The target is a peptidase M41 domain-containing protein from Nocardioides.

Target sequence: MTSEGSIEKGRFVGERGPVPISPATAHHEAGHAMACEHFGLGWVIHAPNDEENFMGQTQPVRLGPPLEGFTLEDAVVIAMSGWAAECHHLGNWEDPYVREGAEHDFIELDALDEERRDPVTERAKALVDVEWKRVKEIADDMLRRFG

Starting minibinder: MERDEDGGKRRVRVEAVLPDDVTGREYVKEAEIEIDEDMDEEEAEAKAGYAALQLLLEILAELSQ

The two are predicted to dock like this:
Amino acid sequence: MTSEGSIEKGRFVGERGPVPISPATAHHEAGHAMACEHFGLGWVIHAPNDEENFMGQTQPVRLGPPLEGFTLEDAVVIAMSGWAAECHHLGNWEDPYVREGAEHDFIELDALDEERRDPVTERAKALVDVEWKRVKEIADDMLRRFG
Amino acid sequence: MERDEDGGKRRVRVEAVLPDDVTGREYVKEAEIEIDEDMDEEEAEAKAGYAALQLLLEILAELSQ
């Protein structure tokens, strides 16, 4: 088990604000960041008081030429991985408060036909589960920086 | 037919393509960005990649409405 490269593919931007971020928020954003890495994207996690961010605090960054084979469902998996990581952190996939707080992630699920939504949601849950060590590493780094 | 100059800057066209392999449809957006001529190649690629990703997110947002 090596700690090499734990933050090499992404970075944190901004200054620590007056209110520390919660562990739940840190895992949510780490879920997005891990999913970006899975698809070969970099990422940037902004401090809570930074400029506009369409997908919360995490913004994917592409380093290099356009991704070949990156699809609509892959984009939705990245979006859903924030919610999935938060649920995994809390130990409850059915937490109604996590679901409510992840409204933006679930809005992105609407880009898919209804019959495709559950399978893509399950993809995000499986990805977070398999890559939980990486999610936790990013979340811990985020908490050190903004916590 | 030459590039557009503005104080050592170039305009580069960026295109994002987001295929849906289930329906066979493709969603495309384009934009132009400015690259400083003295910007190193890695930084220029990162800027172009960032712009392409923002276009992909715009596609996703439009599909989600």

Every structure here, and every gain, loss or tie in binding, is a computational estimate rather than a measurement.

## Step 1: Position 64

Problem: Does S64→A, in the binder's helix, do anything to predicted binding?

Solution: Not really, it's neutral. Serine hydrogen-bonds to target E108 and the backbone of I107, whereas alanine rests against target D110. Binder Y50 also loses its hydrogen bond to target Q59. These bonds appear dispensable, and the starting design remains the baseline.

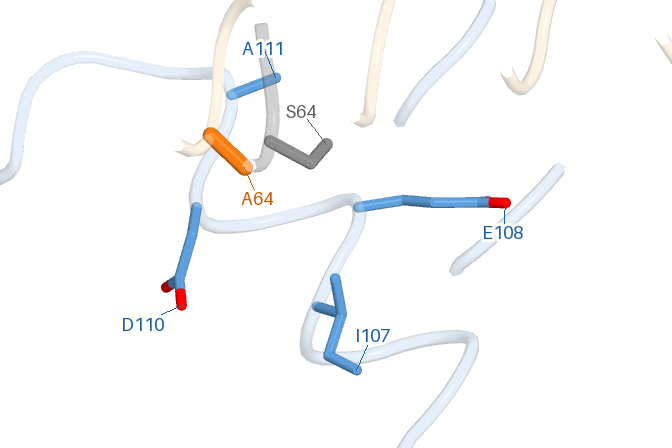
S64→A near target I107, E108 and D110, with the old side chain gray, the new one orange and target residues blue. Throughout, dashed lines are the polar contacts of just the one model drawn; the discussion ignores those that don't recur across predictions.

## Step 2: Position 60

Problem: Any predicted binding penalty from L60→R?

Solution: Yes, a large one. This helix leucine lies against target A75 and E108, and with arginine the binder finds no reliable placement. Despite the nearby acid, the site probably cannot accommodate a long, charged side chain.

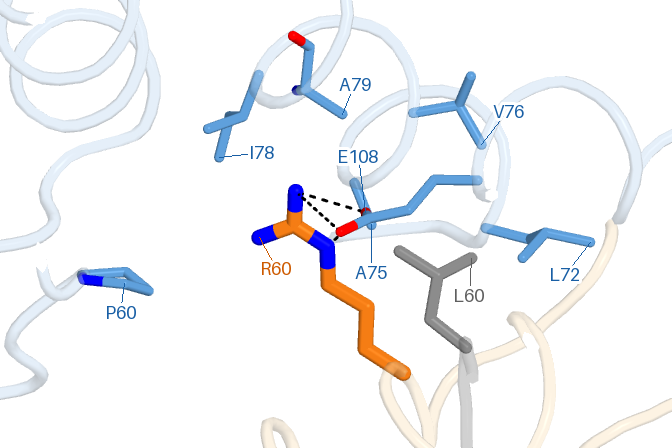
L60→R among target L72, A75 and E108.

## Step 3: Positions 42, 53 and 64

Problem: Is predicted binding impaired by E42→D, L53→Q and S64→A together?

Solution: Not at all; it's enhanced, and this becomes the baseline. Along the helix, D42 grazes target R11, Q53 trades leucine's packing on target P60 and V61 for a light touch on Q59 and P60, and A64 meets target D110. The binder shifts, bringing its L18 onto target A75 and its Y50 away from target Q59 and V61. No single substitution can take the credit.

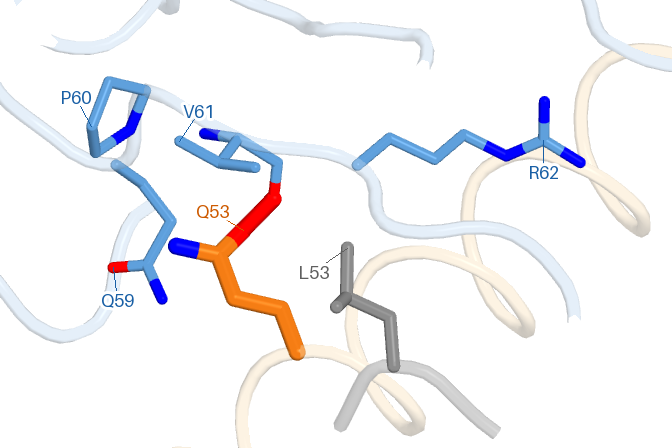
L53→Q beside target Q59, P60 and V61.

## Step 4: Position 46

Problem: Does A46→I change predicted binding at all?

Solution: Yes, it strengthens it, and I46 joins the baseline. Alanine on the helix only brushes target R11, while isoleucine reaches V44 on a target strand. The larger hydrophobic side chain plausibly fills space that alanine leaves empty.

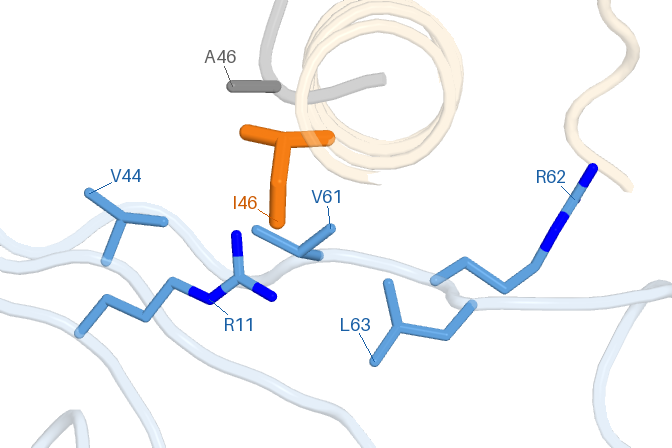
A46→I near target R11 and V44.

## Step 5: Position 53

Problem: Any modelled binding penalty from Q53→L?

Solution: Yes, a heavy one, so glutamine stays. Glutamine now sits against target P60, and restoring leucine adds contact with target V61. That extra packing does not explain the loss, though a polar side chain may better suit the target backbone here.

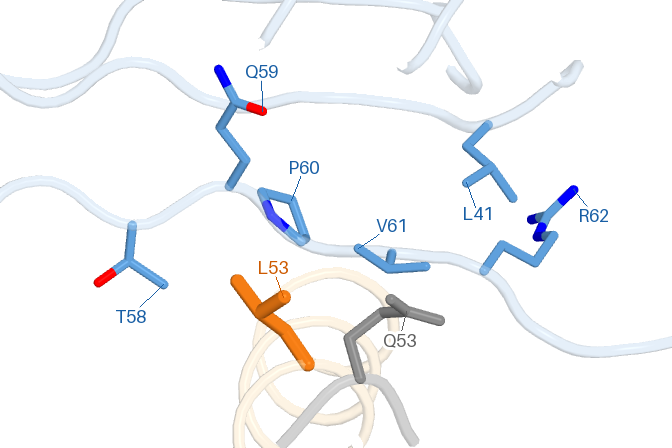
Q53→L beside target P60, V61 and R62.

## Step 6: Position 20

Problem: Is computed binding impaired by D20→E?

Solution: Yes, severely. On the binder's first strand, aspartate contacts target L72 and forms a salt bridge with target R116. Glutamate keeps the charge but yields no dependable complex, suggesting that side-chain length matters too.

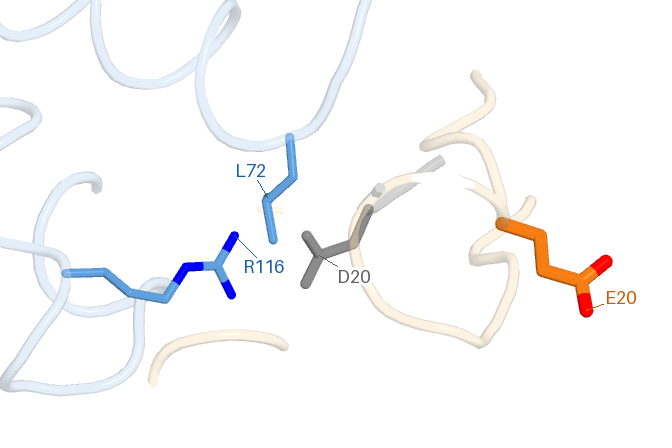
D20→E, laid onto the baseline pose, with target L72 and R116.

## Step 7: Position 64

Problem: Does A64→H do anything to predicted binding?

Solution: Yes, it weakens it greatly. Histidine gives up alanine's contact with target D110 to lean on target I107 and hydrogen-bond to its backbone. Serine makes that bond without penalty, so the ring's bulk is the likelier problem.

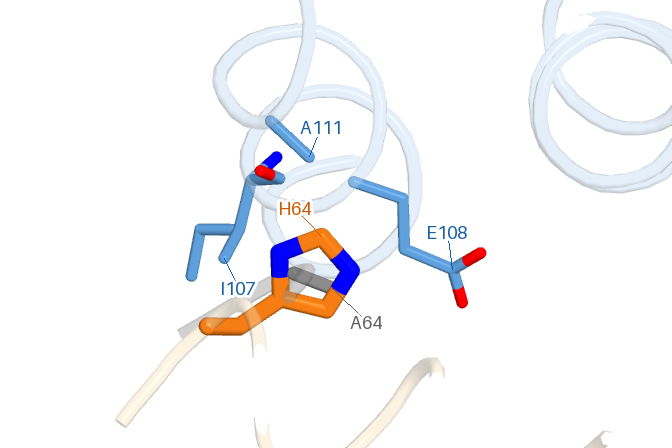
A64→H near target I107, E108 and A111, with the old binder laid onto the new pose.

## Step 8: Position 42

Problem: Any predicted penalty from D42→Y?

Solution: None, and no bonus either, so the baseline keeps aspartate. Tyrosine lies across target R11 and V13, where aspartate only skims R11. Binder Y50 also reaches target Q57, and binder Q53 hydrogen-bonds to the backbone of target P60. More contact need not mean a better design.

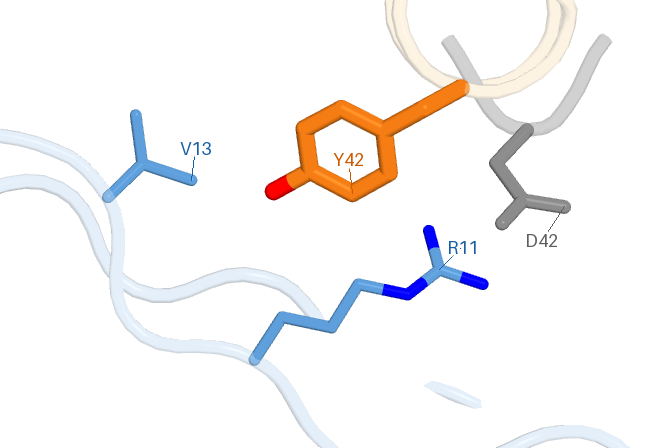
D42→Y beside target R11 and V13.

## Step 9: Positions 18, 50 and 64

Problem: Is modelled binding impaired by L18→F, Y50→I and A64→R together?

Solution: Yes, badly, and no credible pose emerges. In the baseline, L18 nestles against target F70, T71, L72 and A75, Y50 hydrogen-bonds to target H46, and A64 touches target D110. Crowding at 18 or 64, or losing tyrosine's hydroxyl, could each contribute.

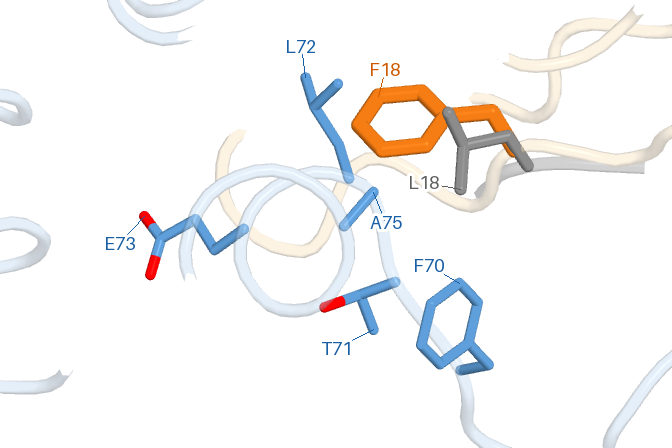
L18→F, laid onto the baseline pose, among target F70, T71, L72 and A75.

## Step 10: Position 26

Problem: Does E26→T affect predicted binding at all?

Solution: Yes, it strengthens it, and T26 is carried forward. Neither residue holds a steady contact with the target, so the interface offers no explanation. Threonine favors strands and might steady the binder's second strand, or removing a negative charge might help against this acidic target.

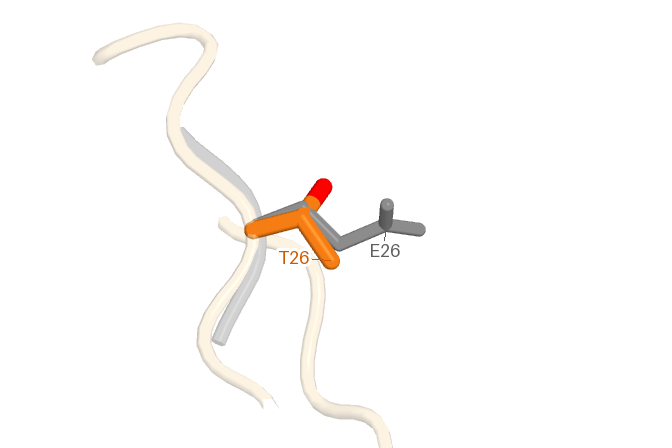
E26→T, with no target residue close enough to be drawn.

## Step 11: Position 22

Problem: Any computed binding penalty from V22→N?

Solution: Yes, a penalty, so valine stays. Both residues contact target R116 from a binder loop. Valine's nonpolar surface may simply sit better than an amide against the hydrocarbon stem of arginine.

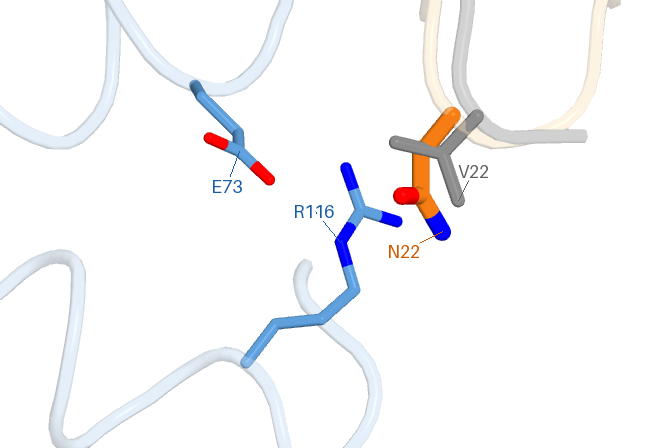
V22→N near target E73 and R116.

## Step 12: Positions 45, 57 and 60

Problem: Is predicted binding impaired by E45→R, L57→F and L60→I together?

Solution: Yes, sharply, and the binder's placement becomes uncertain. In the baseline helix, E45 forms a salt bridge with target R11, both leucines press on target E108, and L60 also meets target A111. Reversing the charge could repel R11, and reshaping the leucines could spoil their fit, but these effects cannot be separated.

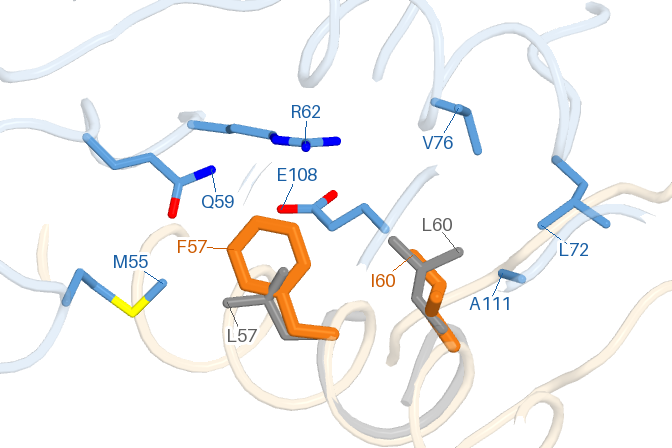
L60→I and L57→F, laid onto the baseline pose, near target R62, L72, E108 and A111.

## Step 13: Position 19

Problem: Does P19→Y do anything to modelled binding?

Solution: Yes, it weakens it. Tyrosine keeps the strand's backbone hydrogen bond to target L72 but loses proline's packing on target F70 and T71. Binder D21 picks up T71, while binder L18 slips off T71 and target A75. Proline, which is retained, probably helps seat its neighbor.

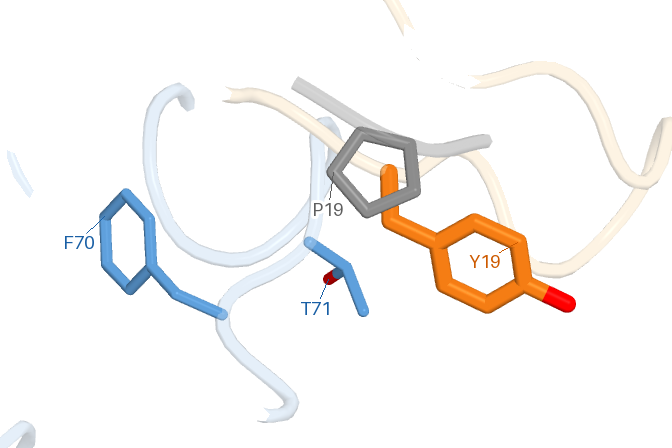
P19→Y beside target F70 and T71.

## Step 14: Position 18

Problem: Any predicted binding penalty from L18→E?

Solution: Yes, a steep one, with no trustworthy pose. Leucine on the first strand fits against target F70, T71, L72 and A75. Placing a charge in this largely nonpolar patch is likely to be costly.

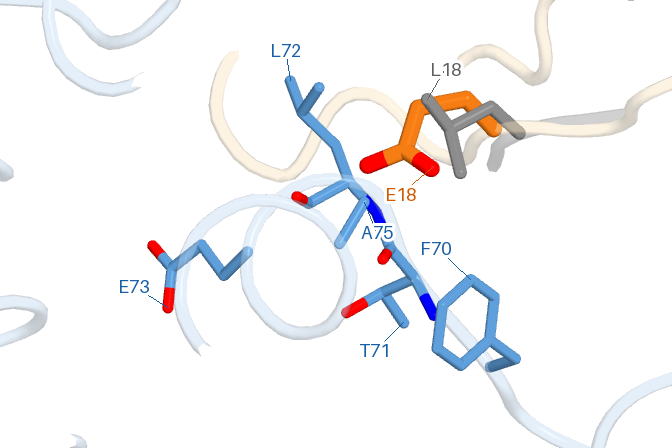
L18→E, laid onto the baseline pose, among target F70, L72, E73 and A75.

## Step 15: Position 56

Problem: Is computed binding impaired by L56→F?

Solution: Yes, it's impaired, and leucine stays. From the helix, leucine lightly touches target R62 and A75, while phenylalanine makes no lasting contact. Binder L18 also loses target T71, and binder L57 loses target E108, so the ring may disturb the surrounding fit.

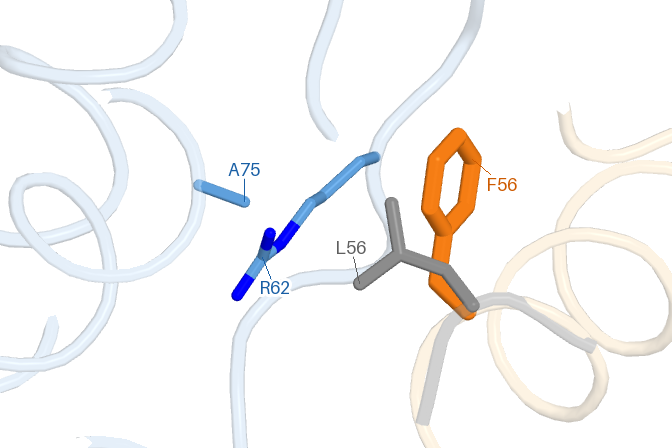
L56→F near target R62 and A75.

## Step 16: Position 18

Problem: Does L18→Q make any difference to predicted binding?

Solution: Yes, it weakens it drastically. Glutamine leaves leucine's patch around target F70 and L72 and merely grazes target R62. The binder moves, separating its E45 from target R11 and its L57 from target E108. Since glutamate also fares poorly, the site seems to disfavor polarity, charged or not.

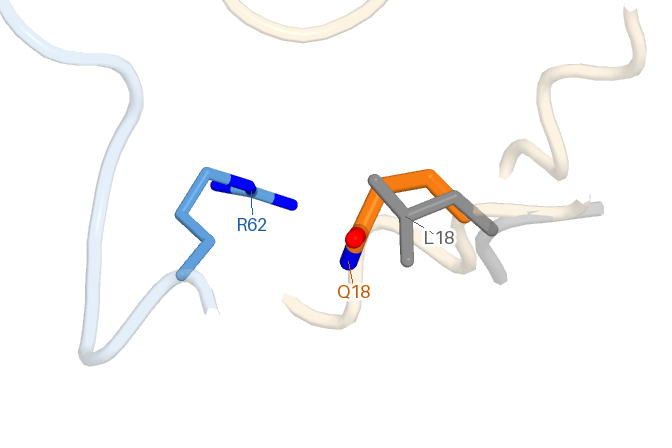
L18→Q near target R62, with the old binder laid onto the new pose.

## Step 17: Positions 27, 50 and 53

Problem: Any modelled penalty from Y27→F, Y50→H and Q53→M together?

Solution: Yes, a large one. F27, on the second strand, brushes target L72 as tyrosine does. H50 swaps tyrosine's hydrogen bond to the backbone of target M55 for one to target Q59. M53 rests on target L41, P60 and V61 but lacks glutamine's bonds to the backbone of target P60 and R62. The pose shifts, and binder E45, I46 and L57 lose their partners. The blame cannot be divided, though the result echoes Q53→L.

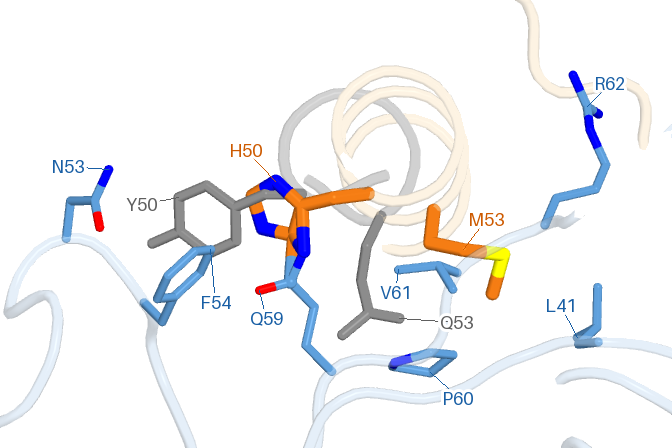
Q53→M and Y50→H near target L41, Q59, P60, V61 and R62.

## What the target wants

The best design is the baseline from step 10, carrying E26→T, E42→D, A46→I, L53→Q and S64→A. It is predicted to bind far better than the start, with a confidently modelled interface.

Final minibinder: MERDEDGGKRRVRVEAVLPDDVTGRTYVKEAEIEIDEDMDEDEAEIKAGYAAQQLLLEILAELAQ

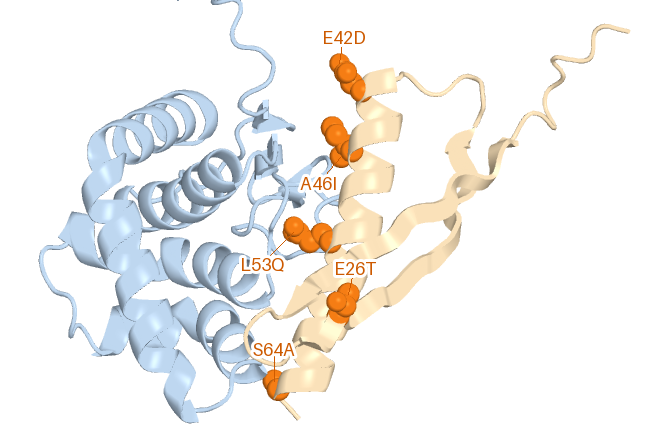
The final complex, with the target pale blue, the binder pale orange and side chains that differ from the start as orange spheres.

On the binder's first strand and adjoining loop, the predictions favor nonpolar L18 and rigid P19 against target F70 to L72, with short, acidic D20 and nonpolar V22 at target R116. Away from the interface, they prefer threonine to glutamate at 26.

Along the helix, they favor hydrophobic I46 against target V44, polar Q53 beside the backbone of target P60 and R62, leucine at 56 and 60, and a small residue at 64. The final model also pairs binder D42 and E45 with target R11, though tyrosine serves about as well at 42. Binder Y50 bonds to target M55, and binder L57 and L63 add packing around target E108, L72 and A111, but none of these is tested alone.

The predictions argue against polar residues at 18 or 22, a longer acid at 20, leucine at 53 in the improved design, arginine at 60, and bulky rings at 19, 56 or 64.